# Shaping a nanobody against a LuxR family regulator

The surface this nanobody covers is built from short stretches of helix and the loops beside them. It includes an acidic segment near the N-terminus, the start of the helix that follows, and a loop rich in leucine and proline from much later in the chain. It belongs to a LuxR family transcriptional regulator from Gryllotalpicola, and the sequence used here may be just one domain of that protein.

Target sequence: MPEPHDDYDLTGRELQILGLLAHGLTAAAIGRYLRISDRTVRKHLENSYRKLHCSDRLVAVDRARAAGLLPKLPIVPPSAEARES

Starting nanobody (VHH): QVQLQESGGGLVQAGGSLRLSCAASGRTSSIHAMGWFRQAPGKEREFVAAIMLKYGLTYDADSVKGRFAISRDNAKNTVYLQMNSLKPEDTAVYYCAAPTRRRYSLSSSRYAYWGQGTQVTVSS

Every structure and outcome here is a computer prediction, with no experimental measurement behind it. Residues are numbered sequentially along each chain, not by an antibody scheme. Each variant is built on the best design so far, called the reference, and compared with it. The first reference is the starting nanobody, which cannot be placed on the target with confidence.

1. What does R103Y do in the nanobody's CDR3? With the starting pose uncertain, the arginine has no known partners. The variant scores below the reference. It trades a positive charge for an aromatic ring, but its pose is also uncertain, so no contact explains the drop.

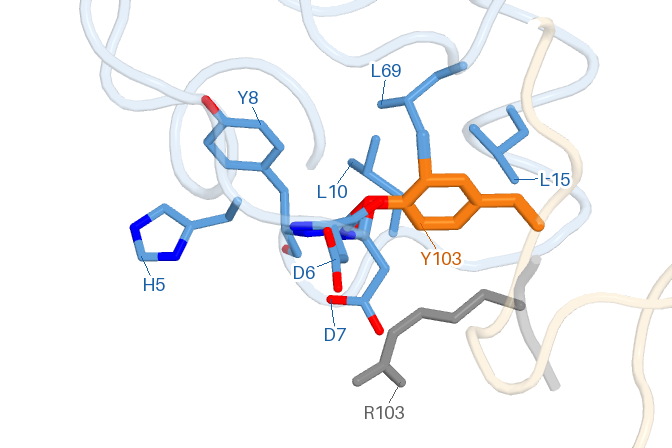
R103Y near target D7, Y8 and L10, with the old side chain in gray, the new one in orange and target residues in blue. These views use one predicted model apiece and draw its polar contacts as dashes; some don't hold up in repeat predictions, and the text doesn't count them.

2. How does Y59T fare in CDR2? It replaces a large ring, whose contacts are unknown, with a short polar side chain. Computed binding goes down. The ring may offer useful surface, though there is no reliable structure to confirm it.

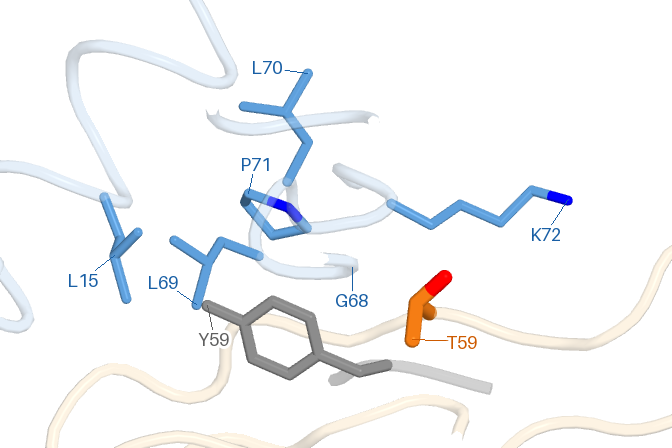
Y59T with target L69, L70 and P71.

3. What about Y59K at the same position? This time the tyrosine gives way to a long, flexible, positively charged side chain. The variant scores below the reference and its placement remains unsettled, so Y59 stays.

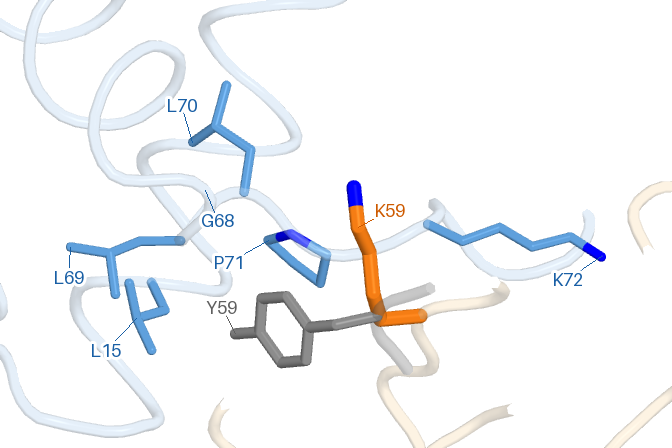
Y59K beside the target segment from G68 to K72.

4. What happens with L106Y in CDR3? The leucine, which has no dependable contacts to describe, becomes a bulkier aromatic residue. Computed binding falls, and the modelled complex is too uncertain to say why.

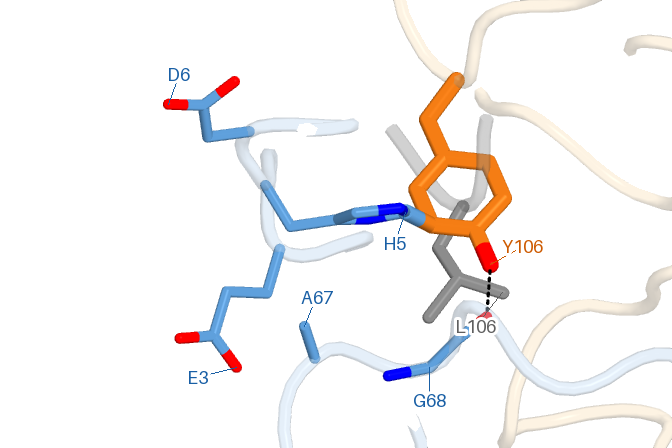
L106Y with target H5, D6, A67 and G68.

5. Does L57I make a difference in CDR2? The leucine's partners are unresolved, and isoleucine keeps its size while moving the branch closer to the backbone. The result is below the reference, again without a trustworthy pose to interpret.

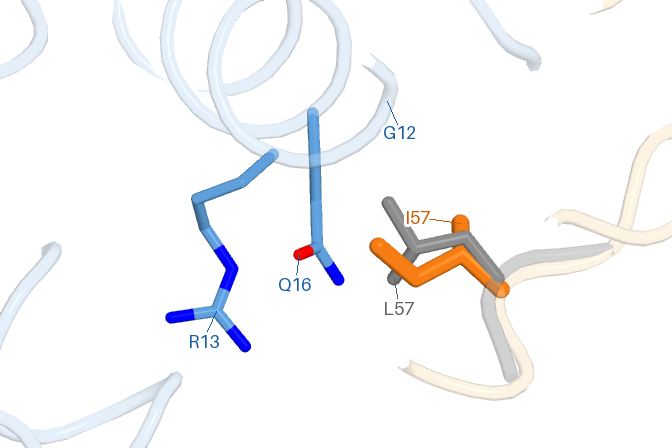
L57I near target G12, R13 and Q16, with the old binder laid onto the new pose.

6. What comes of Y104F in CDR3? It removes only the hydroxyl from a tyrosine with no established partners. Computed binding goes up, and the variant becomes the reference. The nanobody now has a credible pose, with F104 resting against target L15. A plain aromatic ring probably suits this nonpolar spot because burying a hydroxyl costs it favorable interactions with water.

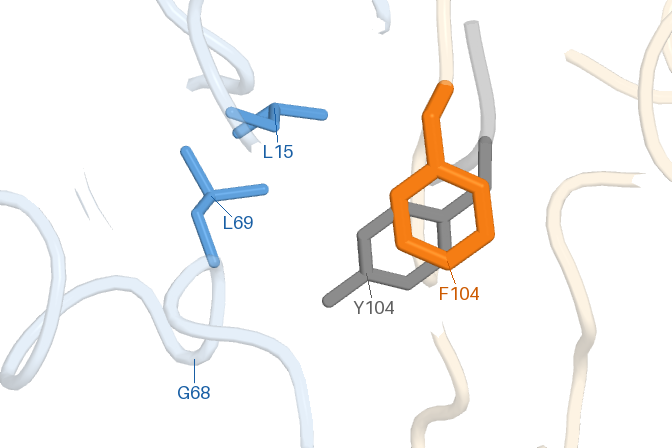
Y104F with target L15, G68 and L69.

7. How does R103Y behave with F104 in place? In this reference, the binder's R103 lies along target D9 and forms a salt bridge with it. The variant scores far below the reference and can no longer be placed reliably. Tyrosine has no positive charge to pair with the aspartate, which is the likely cause.

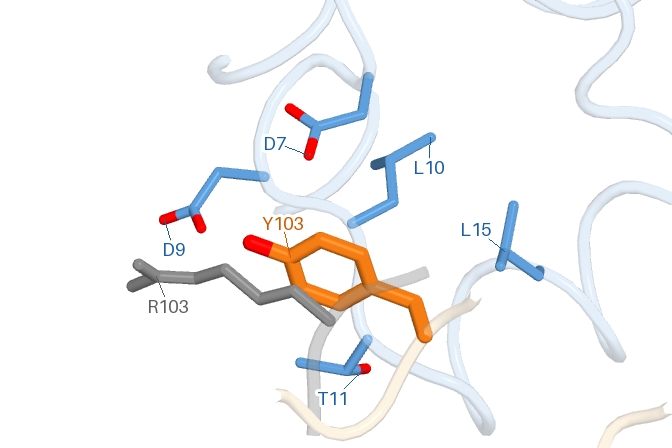
R103Y laid onto the earlier design's pose, near target D7, D9 and T11.

8. What does Y59R do? The binder's Y59 presses against target L69, L70 and P71 and hydrogen bonds to the backbone of L69. Computed binding drops steeply, and the pose becomes uncertain. Tyrosine seems to do two jobs here, covering a nonpolar loop with its ring while also offering a polar group. Threonine, lysine and arginine can all form hydrogen bonds, but none supplies the ring.

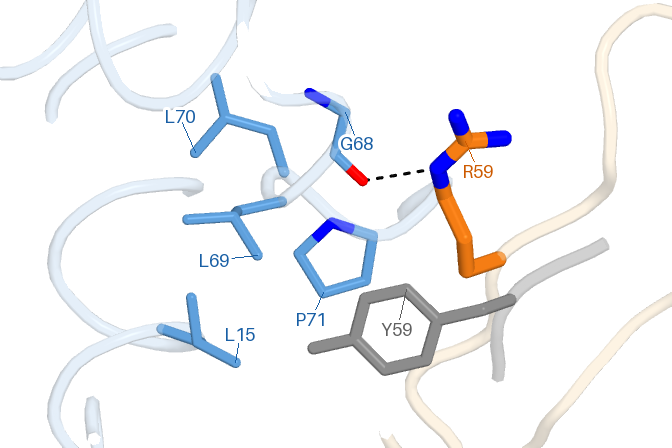
Y59R with target L15, L69, L70 and P71.

9. What is the effect of R103L? The arginine that pairs with target D9 becomes a purely hydrophobic residue. This variant scores below the reference and has no well-defined position on the target. Together with R103Y, it suggests that bulk alone cannot replace the charge pairing.

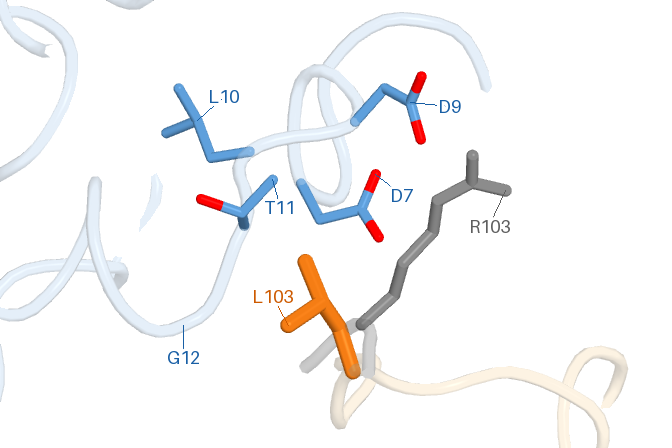
R103L with target D7, D9, L10 and T11.

10. How does Y55R+Y59R fare? In CDR2, Y55 covers target G12, R13 and Q16, while Y59 holds the target loop from L69 to P71. Computed binding goes down sharply, and no dependable pose remains. Both rings are lost, and an arginine at 55 might be repelled by target R13. However, Y59R was very costly alone, so the share due to Y55R is unknown.

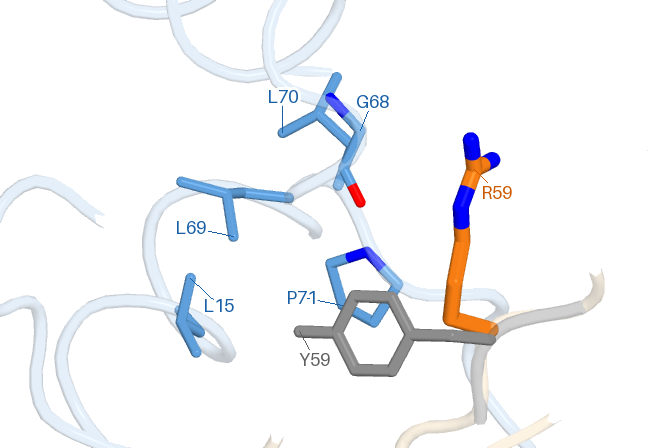
Y59R from the double variant, laid onto the earlier design's pose near target L69, L70 and P71.

11. What does L57I do in the current reference? Here the binder's L57 nestles among target L15, Q16 and P71. The variant scores below the reference, and its placement becomes doubtful. Isoleucine has now lost in two backgrounds despite similar hydrophobicity, so the shape of the side chain probably matters in this gap between helix and loop.

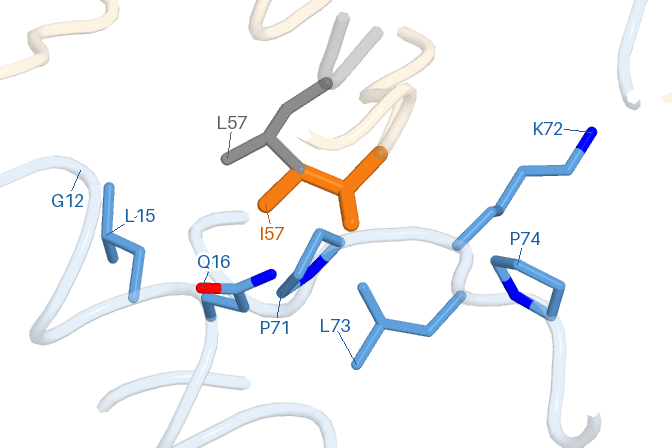
L57I with target L15, Q16 and P71.

12. What follows from M52R+Y55F? Both CDR2 residues sit against target G12, and Y55 also reaches R13 and Q16. The pair lands far below the reference, with no reliable structure. A new positive charge near target R13 could be responsible, as could the missing tyrosine hydroxyl. Neither substitution is tested alone.

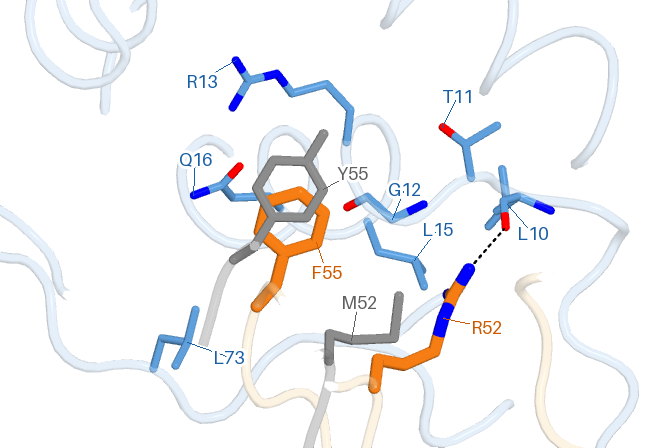
M52R and Y55F with target G12, R13, L15 and Q16.

13. What follows from M52L+L106R? The binder's M52 contacts target G12, and its L106 contacts target G68. Computed binding rises, and both substitutions join Y104F in the reference. L52 only grazes target G12 and L15, while R106 keeps the contact with G68. These contacts do not clearly explain the gain, and the credit cannot be assigned to either substitution.

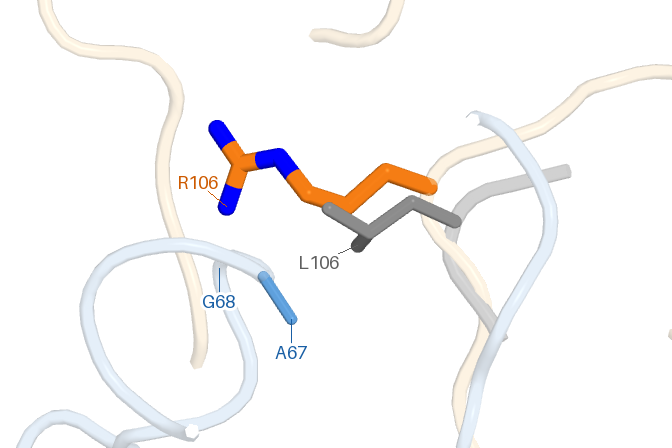
L106R with target A67 and G68.

14. Does R102K matter in CDR3? The arginine makes no consistent contact with the target, and lysine keeps its charge. The variant scores above the reference and replaces it. K102 just brushes target G12, which is too little to account for the result. An indirect effect on the shape of CDR3 is possible.

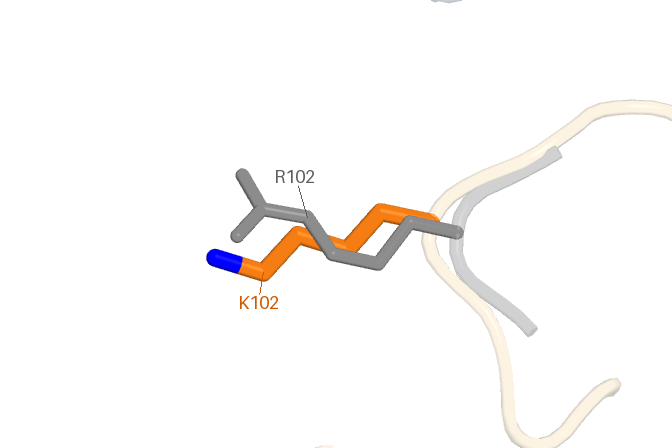
R102K, with no target residue close enough to be drawn.

15. What does R101V+F104Y do? The binder's R101 forms a salt bridge with target D9, and F104 lies against target L15 and L69. Computed binding falls a long way. V101 has no lasting partner, while Y104 keeps L69, loses L15 and hydrogen bonds to the backbone of target G68. Nearby, the binder's R103 gains contact with target L10 and moves away from the like-charged K51, but loses its hydrogen bond to the D9 backbone. The missing salt bridge and the restored hydroxyl may both contribute, and the new hydrogen bond evidently does not make up the loss.

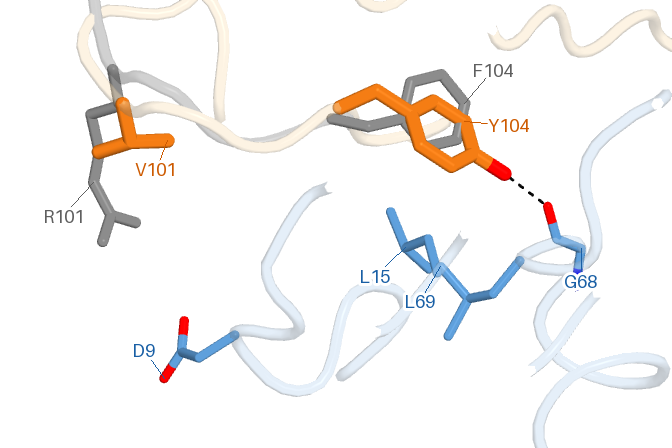
R101V and F104Y with target D9, L15, G68 and L69.

16. How does T100I fare? This CDR3 threonine has no persistent contact with the target. The variant scores below the reference. Isoleucine makes no such contact either, so the interface offers no explanation. The threonine may help support the loop's own conformation.

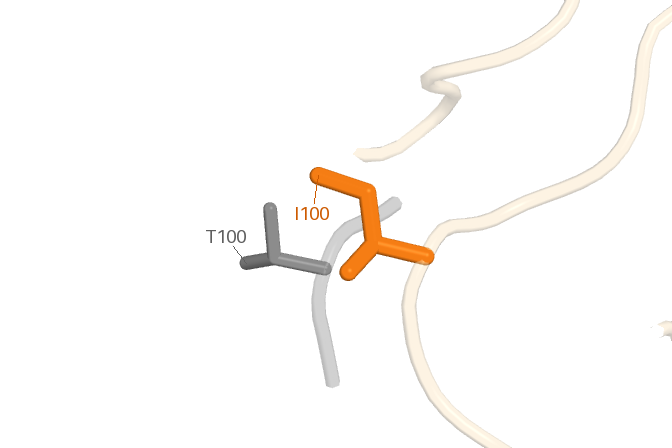
T100I, with no target residue near enough to show.

17. What happens with F104H? The phenylalanine against target L15 and L69 becomes a smaller, more polar ring. Computed binding goes down, so F104 stays. H104 only skims L15, and the binder's R106 loses a hydrogen bond to the backbone of target G68. The binder's R103 also shifts: it leaves the vicinity of target K51, forms a salt bridge with D7 and trades its backbone hydrogen bond from D9 to L10. As with tyrosine, the likely problem is a polar group facing leucines.

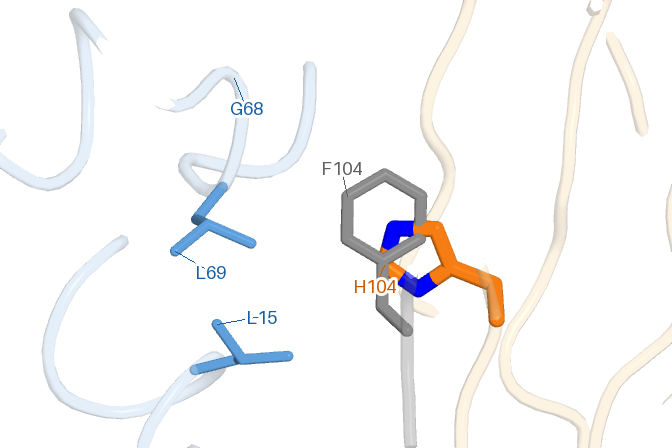
F104H with target L15, G68 and L69.

18. What does H32F do in CDR1? The histidine has no regular partner on the target. The variant scores far above the reference and is kept. F32 now rests on target G12. Glycine has no side chain, so it leaves an open patch of helix that a flat, nonpolar ring can approach closely, which plausibly explains the gain.

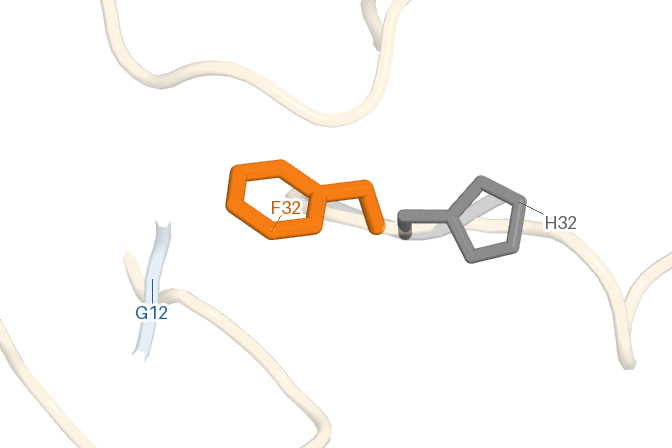
H32F with target G12.

The best design overall is H32F+M52L+R102K+Y104F+L106R. It scores far above the starting nanobody, and its interface is predicted with confidence.

Final sequence: QVQLQESGGGLVQAGGSLRLSCAASGRTSSIFAMGWFRQAPGKEREFVAAILLKYGLTYDADSVKGRFAISRDNAKNTVYLQMNSLKPEDTAVYYCAAPTRKRFSRSSSRYAYWGQGTQVTVSS

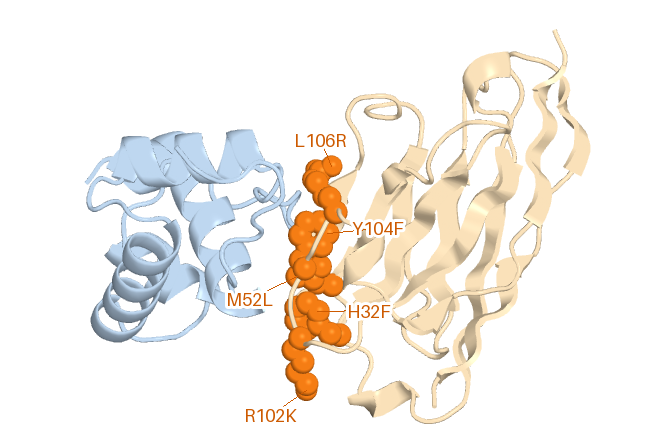
The whole final complex, with the target in pale blue, the binder in pale orange and the side chains that differ from the start as orange spheres.

What does this target want from a binder? The predictions favor a center of aromatic and nonpolar side chains. The binder's F32 and Y55 cover target G12, with Y55 extending to R13. L57 fits among target L15, Q16 and P71, and F104 meets target L69. Y59 lies across the target loop from L69 to P71 and hydrogen bonds to its backbone.

Around that center, they favor complementary charges and further hydrogen bonds to the target backbone. The binder's R101 and R103 pair with target D9, although R103 also sits near the positive K51, and R106 bonds to the backbone of target G68. The binder's R110 pairs with target D7, while D60 forms a salt bridge and T58 a backbone hydrogen bond with target K72. Those last three positions are never varied, so their value rests on the modelled structure alone.

The predictions disfavor an uncharged tyrosine or leucine at 103, a polar ring at 104, isoleucine at 57 or 100, and the loss of the ring at 59. Arginine at 52 or 55 and valine at 101 are suspect too, though each appears only alongside another substitution. The favored binder keeps phenylalanine at 32 and 104, leucine at 57 and tyrosine at 59, with CDR3 arginines facing the target's aspartates.